# Mutating a minibinder against a DUF3455 domain-containing protein

The target, a DUF3455 domain-containing protein from Cupriavidus: MSVNARAARPLAISMPVVACLLASCATGRDAPPPELRPADGGRVIATLRAAGVQVYQCKRDQGGQLVWTFRAPEAALYDAYGRPAGKHYAGPTWEASDGSKVTGKVLRQAANAREADSIPLLLLQATSSGGPGLLSTARYVQRLNTQGGVALPQACSQEGIENRMPYRADYVFID

The starting design, a 78-residue minibinder: MKKMTLEELYEIFKDAFESGQFDDKKKEKYPNAYEGAKELYEFMQKNHGSSKKYKAKKLSKKELRSLIDFAEQIENQA

Modelled complex:
Amino acid sequence: MSVNARAARPLAISMPVVACLLASCATGRDAPPPELRPADGGRVIATLRAAGVQVYQCKRDQGGQLVWTFRAPEAALYDAYGRPAGKHYAGPTWEASDGSKVTGKVLRQAANAREADSIPLLLLQATSSGGPGLLSTARYVQRLNTQGGVALPQACSQEGIENRMPYRADYVFID
Amino acid sequence: MKKMTLEELYEIFKDAFESGQFDDKKKEKYPNAYEGAKELYEFMQKNHGSSKKYKAKKLSKKELRSLIDFAEQIENQA
């Protein structure tokens, strides 16, 4: 006689499937789109993971309409082990814990096809503005694997108020 | 309040147009700022980077502030 107890055991096995799905989401997003690769090459010198906000302020546009206007990022940066590694703020500026820092200028952007409701992927030209350290030789920054950070879709109603939209991204520094 | 010259604004908007930052989504989201930036960019292109005749147009304080805010948005993008 077959034992019906065997059919009740599959529920305990489903936990590994959930873990696999979470891991594949984290690892499947590292490849940069071709259009975001620097034209003159270079090597990856650091990858820092950002968690923080995109700051928007309610401002009047050219036609007098109140709109959410981007102000600056405010994010903590972490290394591959999840340790604090720096900060990211207006400029845009990336500052490593060792005091090295770069500013960026957007060169190209691409939609995040995997996260359509997220800020776009970027290639930036980097200029070193700090002392020697992790970021000193970076010539480019890529913003990859973006999640969130998009302004609220509704028009704002009070000039000057700020809204802070949570986001995550990977910043890849290339010499 | 940040103050910028028309030449500084032009360079920021020129870089943004030539890098493809002003795609259809940006135009749709910021239509008035996009059109203001486009007007300045096209004028300066036609006038070989000179702002002289554009200043004669007499931008209002609010119009100039809106262009500065949009340029600041572009510069801090990341």

The site lay on the target's strands and adjoining loops. The binder's first helix met target Lys105 and Leu107, while its last ran past target Gln62, Lys59 and Phe70, ending near Pro92 and Trp94. All structures and effects on binding here were computed, not measured.

Each variant carried mutations in the binder and was compared with the current lead, initially the starting design.

## Variant 1

Lys29→Arg with Ala33→Val strengthened predicted binding, and this variant became the current lead. In helix 2, Lys29 had only grazed target Val150 and Ala151; arginine packed against Ala151 and hydrogen-bonded to the Leu152 backbone. Its longer reach and extra donors plausibly suited that loop. Position 33 brushed target Gln62 either way, and binder Ser19 gained packing on target Val106.

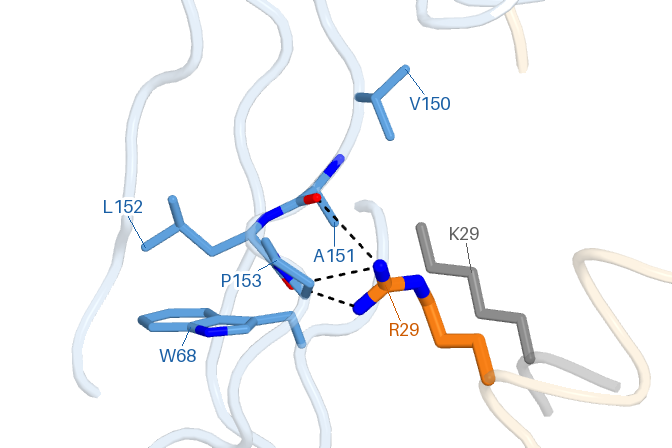
Lys29→Arg near target Ala151 and Leu152, with the old side chain gray, the new one orange and target residues blue. Dashes in these pictures mark polar contacts in a single prediction; the discussion ignores those that don't recur across predictions.

## Variant 2

Lys62→Gln with Ala78→Leu made the design far less likely to bind, by the model, which could not place it confidently. Binder Lys62 had scarcely touched the target. Ala78, the final residue, had packed on target Pro92 and Trp94 while its backbone hydrogen-bonded to His88, Arg143 and Tyr171. Leucine may have been too large for that niche.

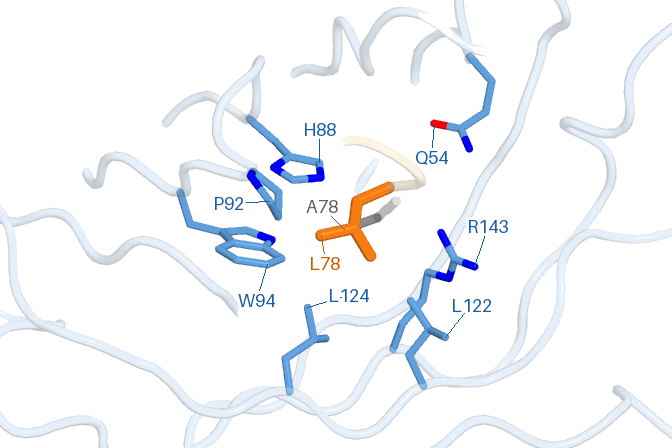
Ala78→Leu among target His88, Pro92, Trp94 and Arg143.

## Variant 3

With Asp23→Ser and Lys62→Trp, predicted binding was much weaker, and no reliable pose emerged. Asp23, in a loop, had hydrogen-bonded to target Gln109, which the shorter serine might not reach. Alternatively, a bulky tryptophan in helix 5 may have crowded the target's Gln62 loop.

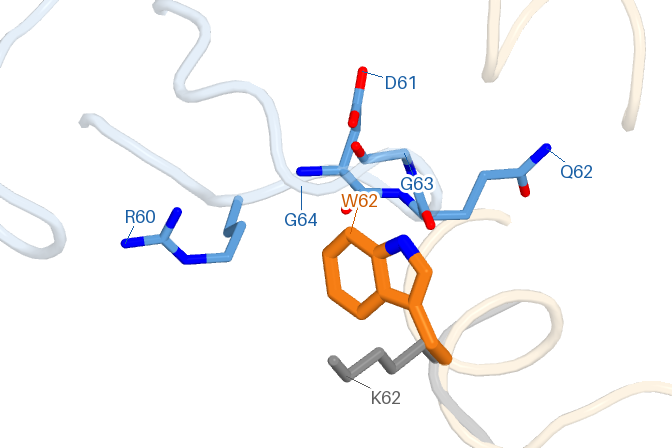
Lys62→Trp, overlaid on the earlier design's pose, beside target Asp61, Gln62 and Gly63.

## Variant 4

Tyr30→Ser and Ala78→Ile greatly weakened predicted binding, leaving the binder's placement uncertain. Tyr30 had lain against target Val67, Trp68 and Thr69 and hydrogen-bonded to the Trp68 backbone. Serine offers neither that broad surface nor that reach. Isoleucine also enlarged the terminal side chain, so either mutation could have been responsible.

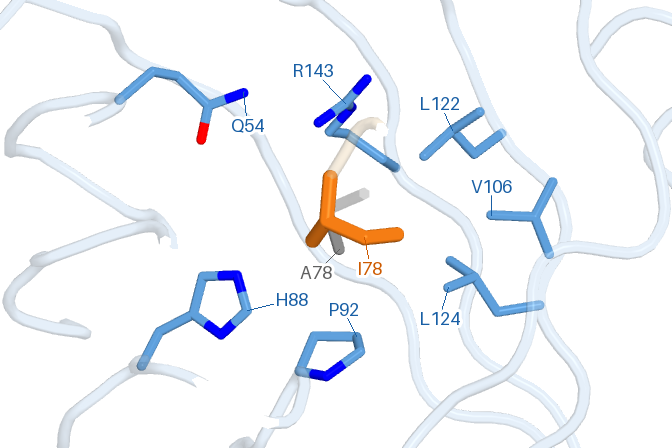
Ala78→Ile among target His88, Pro92, Leu122 and Arg143.

## Variant 5

The variant carrying Glu63→Ala and Asp69→Asn was far less likely to bind, by the model, and had no dependable pose. In helix 5, Glu63 had packed on target Gln62, and Asp69 had formed a salt bridge with target Lys59. Asparagine keeps aspartate's shape without its charge, while alanine removes most of a side chain, so both contacts were plausibly compromised.

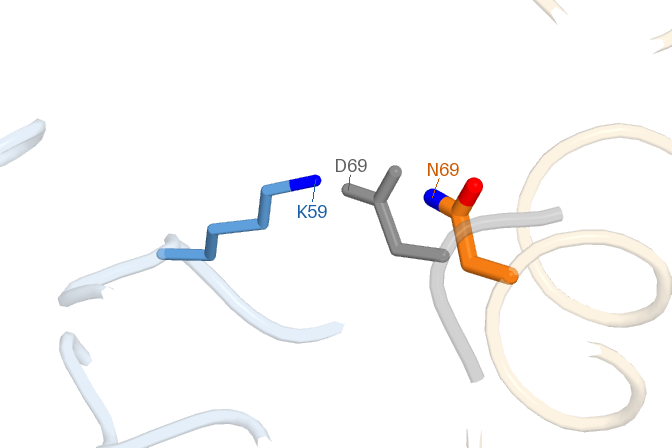
Asp69→Asn beside target Lys59.

## Variant 6

Predicted binding fell sharply with Arg29→Glu and Glu75→Leu. Glu29 kept none of arginine's steady contacts with target Ala151 and Leu152, as expected if the backbone there needed a hydrogen-bond donor. Binder Lys25 also lost its bond to the target's Ala116 backbone. Position 75 only skimmed target Gly91 and Pro92, before and after.

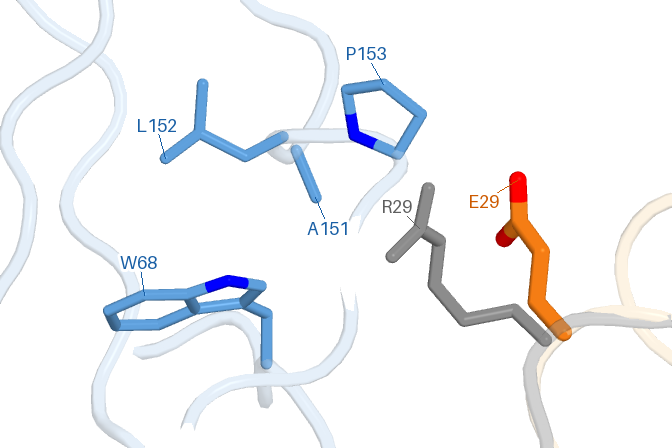
Arg29→Glu near target Trp68, Ala151 and Leu152.

## Variant 7

Lys25→Asp with Asp69→Glu gave much weaker predicted binding. Lys25, in helix 2, had hydrogen-bonded to the target's Ala116 backbone; aspartate, short and unable to donate to a carbonyl, made no lasting contact. Glu69 preserved the salt bridge to target Lys59 but lost the packing against it. Binder Asn32 gained packing on target Gly63, evidently too little to compensate.

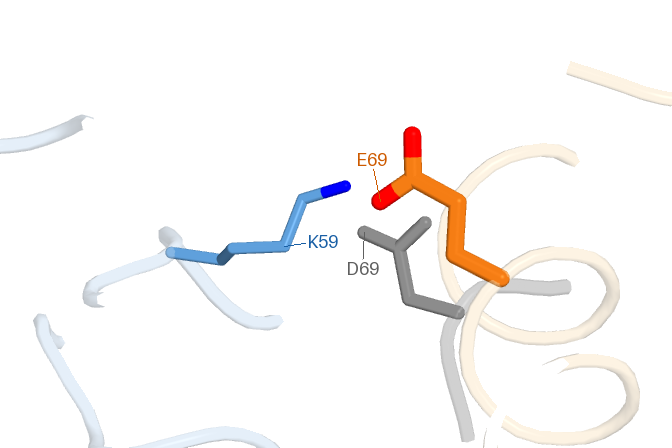
Asp69→Glu beside target Lys59.

## Variant 8

By the model, Arg65→Glu with Ala78→Ile left the design much less likely to bind, and its pose was unresolved. Arg65 had no steady target contact, although reversing its charge could have unsettled helix 5. Another large side chain at 78 supported the idea of limited room by target Pro92 and Trp94, without isolating that effect.

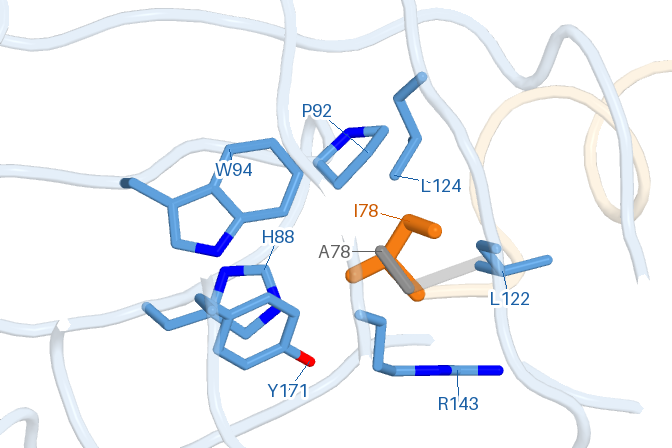
Ala78→Ile among target Pro92, Trp94, Arg143 and Tyr171.

## Variant 9

Ser19→Gln and Lys25→Ile made predicted binding far weaker, with no trustworthy placement. Ser19, in helix 1, had packed on target Val106 and Leu107 and formed a backbone-to-backbone hydrogen bond with Gln109. Glutamine may not have fitted so close an approach, and isoleucine's side chain cannot replace lysine's bond to target Ala116.

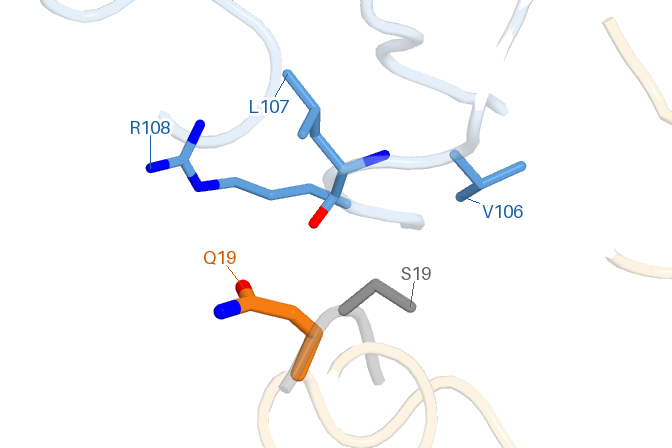
Ser19→Gln, overlaid on the earlier design's pose, beside target Val106, Leu107 and Arg108.

## Variant 10

Lys26→Phe and Arg29→Lys brought a large drop in predicted binding, and the model settled on no pose. Returning to lysine probably gave up arginine's hold on target Ala151 and Leu152. Yet the starting design had docked with Lys29, so phenylalanine may have contributed, even though Lys26 had no steady target contact.

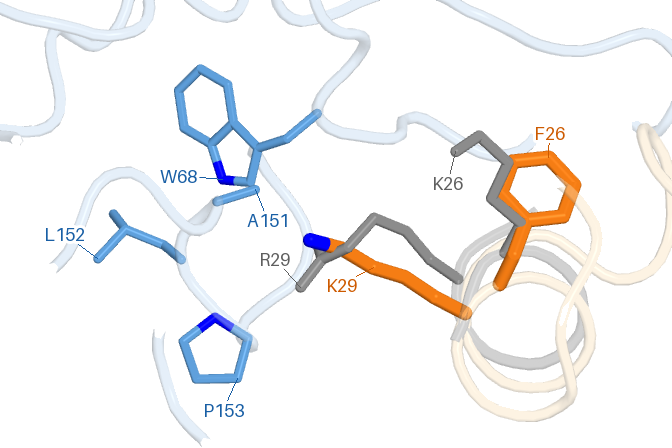
Arg29→Lys and Lys26→Phe, overlaid on the earlier design's pose, near target Trp68, Ala151 and Leu152.

## Variant 11

With Ser66→Asp and Gln77→Val, predicted binding was weaker. Ser66 had packed on target Gln62 and hydrogen-bonded to its backbone; aspartate bonded to the side chain instead, without packing. Val77 kept the contact with target Phe70 and added Val106. Elsewhere, binder Arg29 gained a salt bridge with target Asp61, but Ser19 and Asp23 lost their bonds to target Gln109, and Lys25 its bond to Ala116. Those losses apparently outweighed the gains.

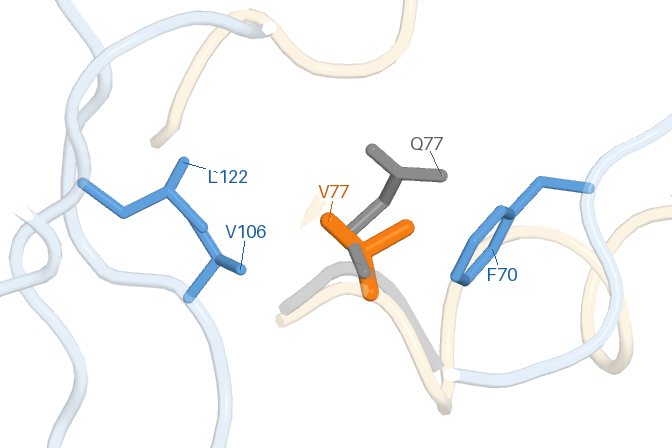
Gln77→Val near target Phe70, Val106 and Leu122.

## Variant 12

The combination of Asn32→Glu and Ser66→Gln was far less likely to bind, by the model. Glu32, in helix 3, kept a backbone bond to target Gln62 but lost asparagine's bond to Asp61, perhaps because the acids repelled. Gln66 still packed on target Gln62, though its hydrogen bond left the backbone. More distant bonds to target Gln109, Ala116 and Leu152 also disappeared, suggesting a shifted binder.

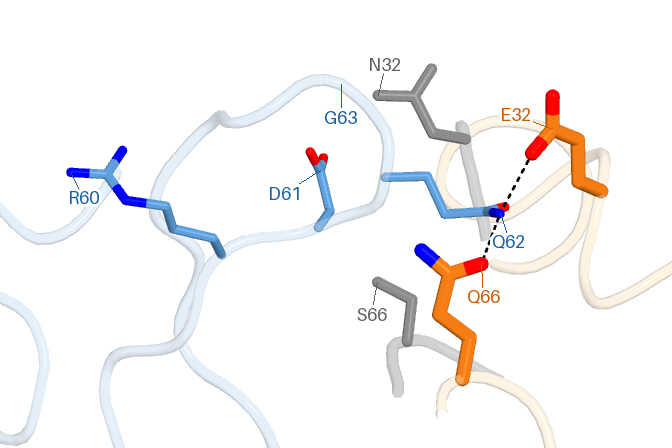
Ser66→Gln and Asn32→Glu around target Asp61, Gln62 and Gly63.

## Variant 13

Gly20→Gln with Glu75→Ala weakened predicted binding considerably. Gln20 retained glycine's backbone bond to target Gln109, and position 75 stayed marginal. Binder Asp15 gained packing on target Lys105, while Ser19 lost its backbone bond to Gln109. Replacing a flexible glycine may have strained the loop, but these small contact changes hardly explained so large an effect.

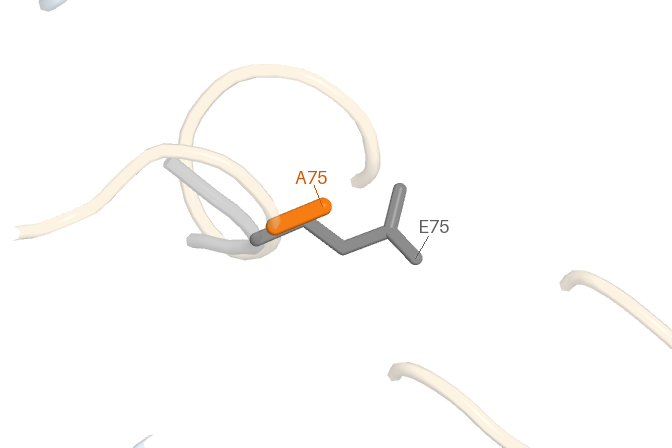
Glu75→Ala, with no target residue close enough to be drawn.

## Variant 14

Much weaker predicted binding followed Asp15→Gln and Glu75→Arg, and the complex could not be modelled with confidence. Asp15 had formed a salt bridge with target Lys105, which neutral glutamine cannot do. Glu75 had made only glancing contact, but arginine there may have brought an unfavorable positive charge near that same lysine.

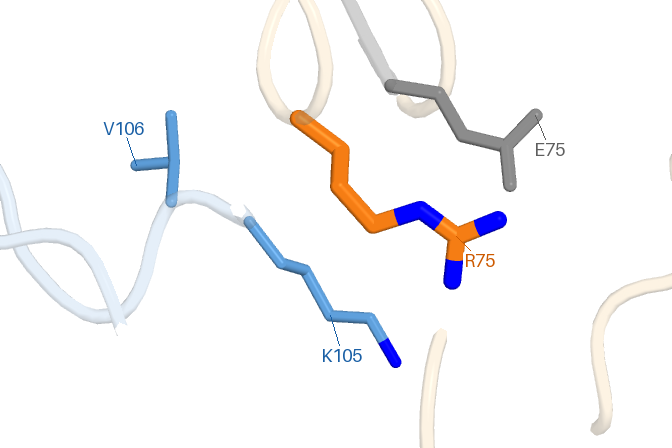
Glu75→Arg near target Lys105 and Val106.

## Variant 15

Lys25→Trp with Asn76→Leu made binding far less likely, by the model, and yielded no convincing pose. Asn76 had packed on target Phe70 and hydrogen-bonded to the backbones of Arg71 and Gly91. Leucine is similar in size but lacks the amide for such bonds. Tryptophan, meanwhile, replaced the flexible amine that had reached target Ala116.

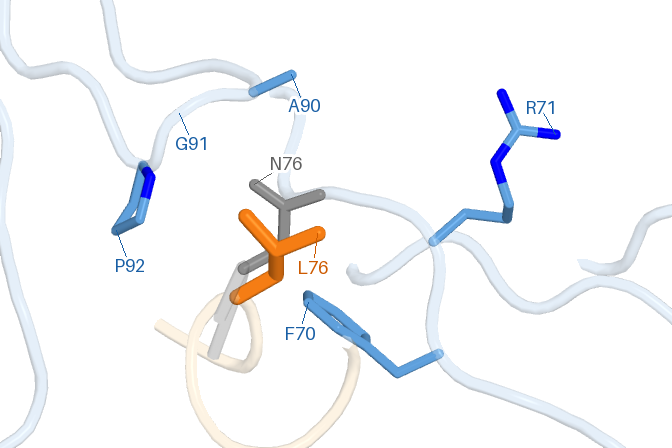
Asn76→Leu among target Phe70, Arg71 and Gly91.

## Variant 16

Val33→Ala with Met44→Phe strengthened predicted binding, making this the current lead. Both lay in helix 3. Alanine gave up valine's faint touch on target Gln62, and position 44 had no steady target contact with either side chain. Binder Asp15 gained packing on target Lys105, while Glu63 lost its packing on target Gln62. The contacts did not explain the gain; phenylalanine may have steadied the binder's own fold.

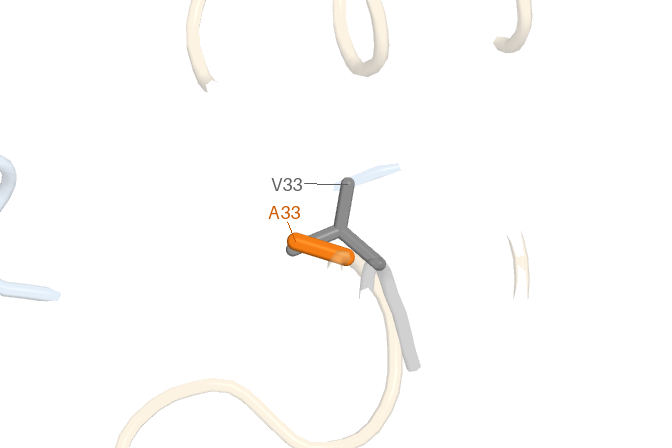
Val33→Ala, with no target residue near enough to be drawn.

## Variant 17

After Thr5→Ser and Gly36→Leu, predicted binding was far weaker and the pose uncertain. Thr5 had no steady contact with the target. Gly36, in helix 3, had just brushed target Gln62, so leucine may have obstructed that loop or disturbed the binder's own packing.

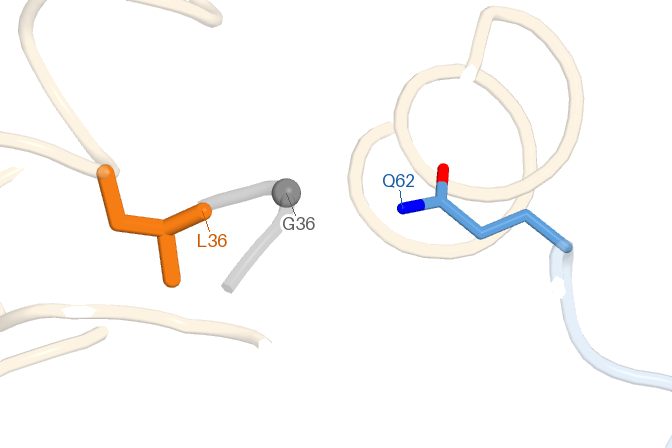
Gly36→Leu, overlaid on the earlier design's pose, beside target Gln62.

## Variant 18

Arg29→Lys with Lys38→Leu was less likely to bind, by the model. Arginine had packed on target Ala151 and hydrogen-bonded to the backbones of Ala151 and Leu152, whereas lysine merely grazed Val67 and Ala151. Position 38 made no steady target contact in either form. Arginine's loss was the likelier cause, suggesting that positive charge alone was not enough at 29.

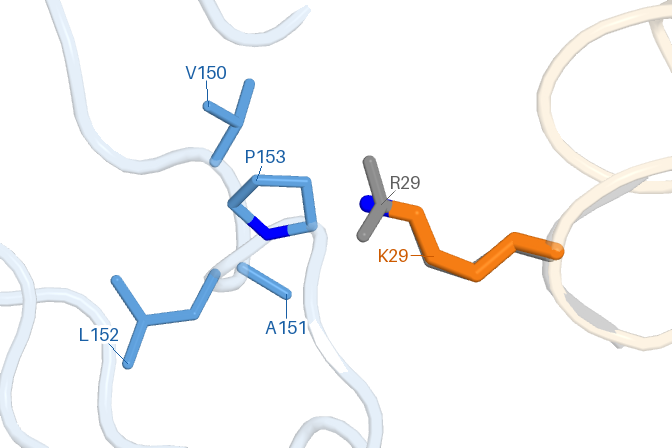
Arg29→Lys near target Val150, Ala151 and Leu152.

## The final design and what this target favors

Variant 16 was the best overall, with a confidently modelled interface and much stronger predicted binding than the start. Position 33 had returned to alanine, leaving only Lys29→Arg and Met44→Phe.

Its sequence: MKKMTLEELYEIFKDAFESGQFDDKKKERYPNAYEGAKELYEFFQKNHGSSKKYKAKKLSKKELRSLIDFAEQIENQA

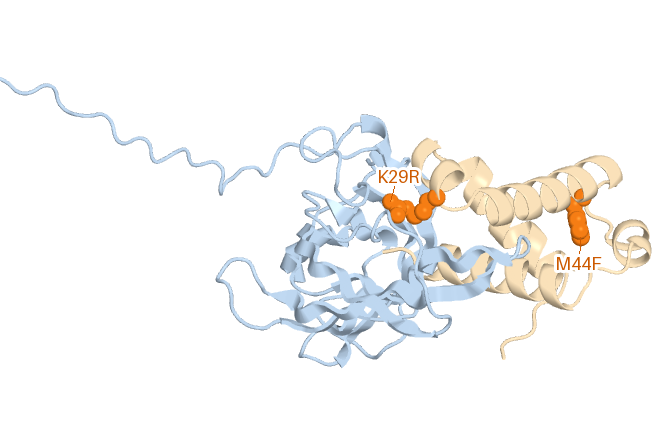
The whole final complex, with the target pale blue, the binder pale orange and side chains differing from the start as orange spheres.

Because mutations came in pairs, single-position preferences remain inferences. The predictions favored side chains able to hydrogen-bond to the target's backbone: binder Arg29 to Ala151 and Leu152, Lys25 to Ala116, Tyr30 to Trp68, Ser66 to Gln62, and Asn76 to Arg71 and Gly91. They also favored aspartates at 15 and 69 opposite target Lys105 and Lys59, Asn32 beside target Asp61, and the compact Ser19, Gly20 and Asp23 around target Gln109. Binder Gln73 and Gln77 packed on target Phe70, while a small terminal Ala78 nestled against target Pro92 and Trp94 with its backbone engaging Gln54, His88, Arg143 and Tyr171.

The predictions argued against added bulk at binder positions 19, 36 and 78, acids at 25, 29, 32 and 66, and neutralizing the salt bridges. Above all, they favored keeping the polar contacts with the target's backbone rather than trading them for hydrophobic side chains.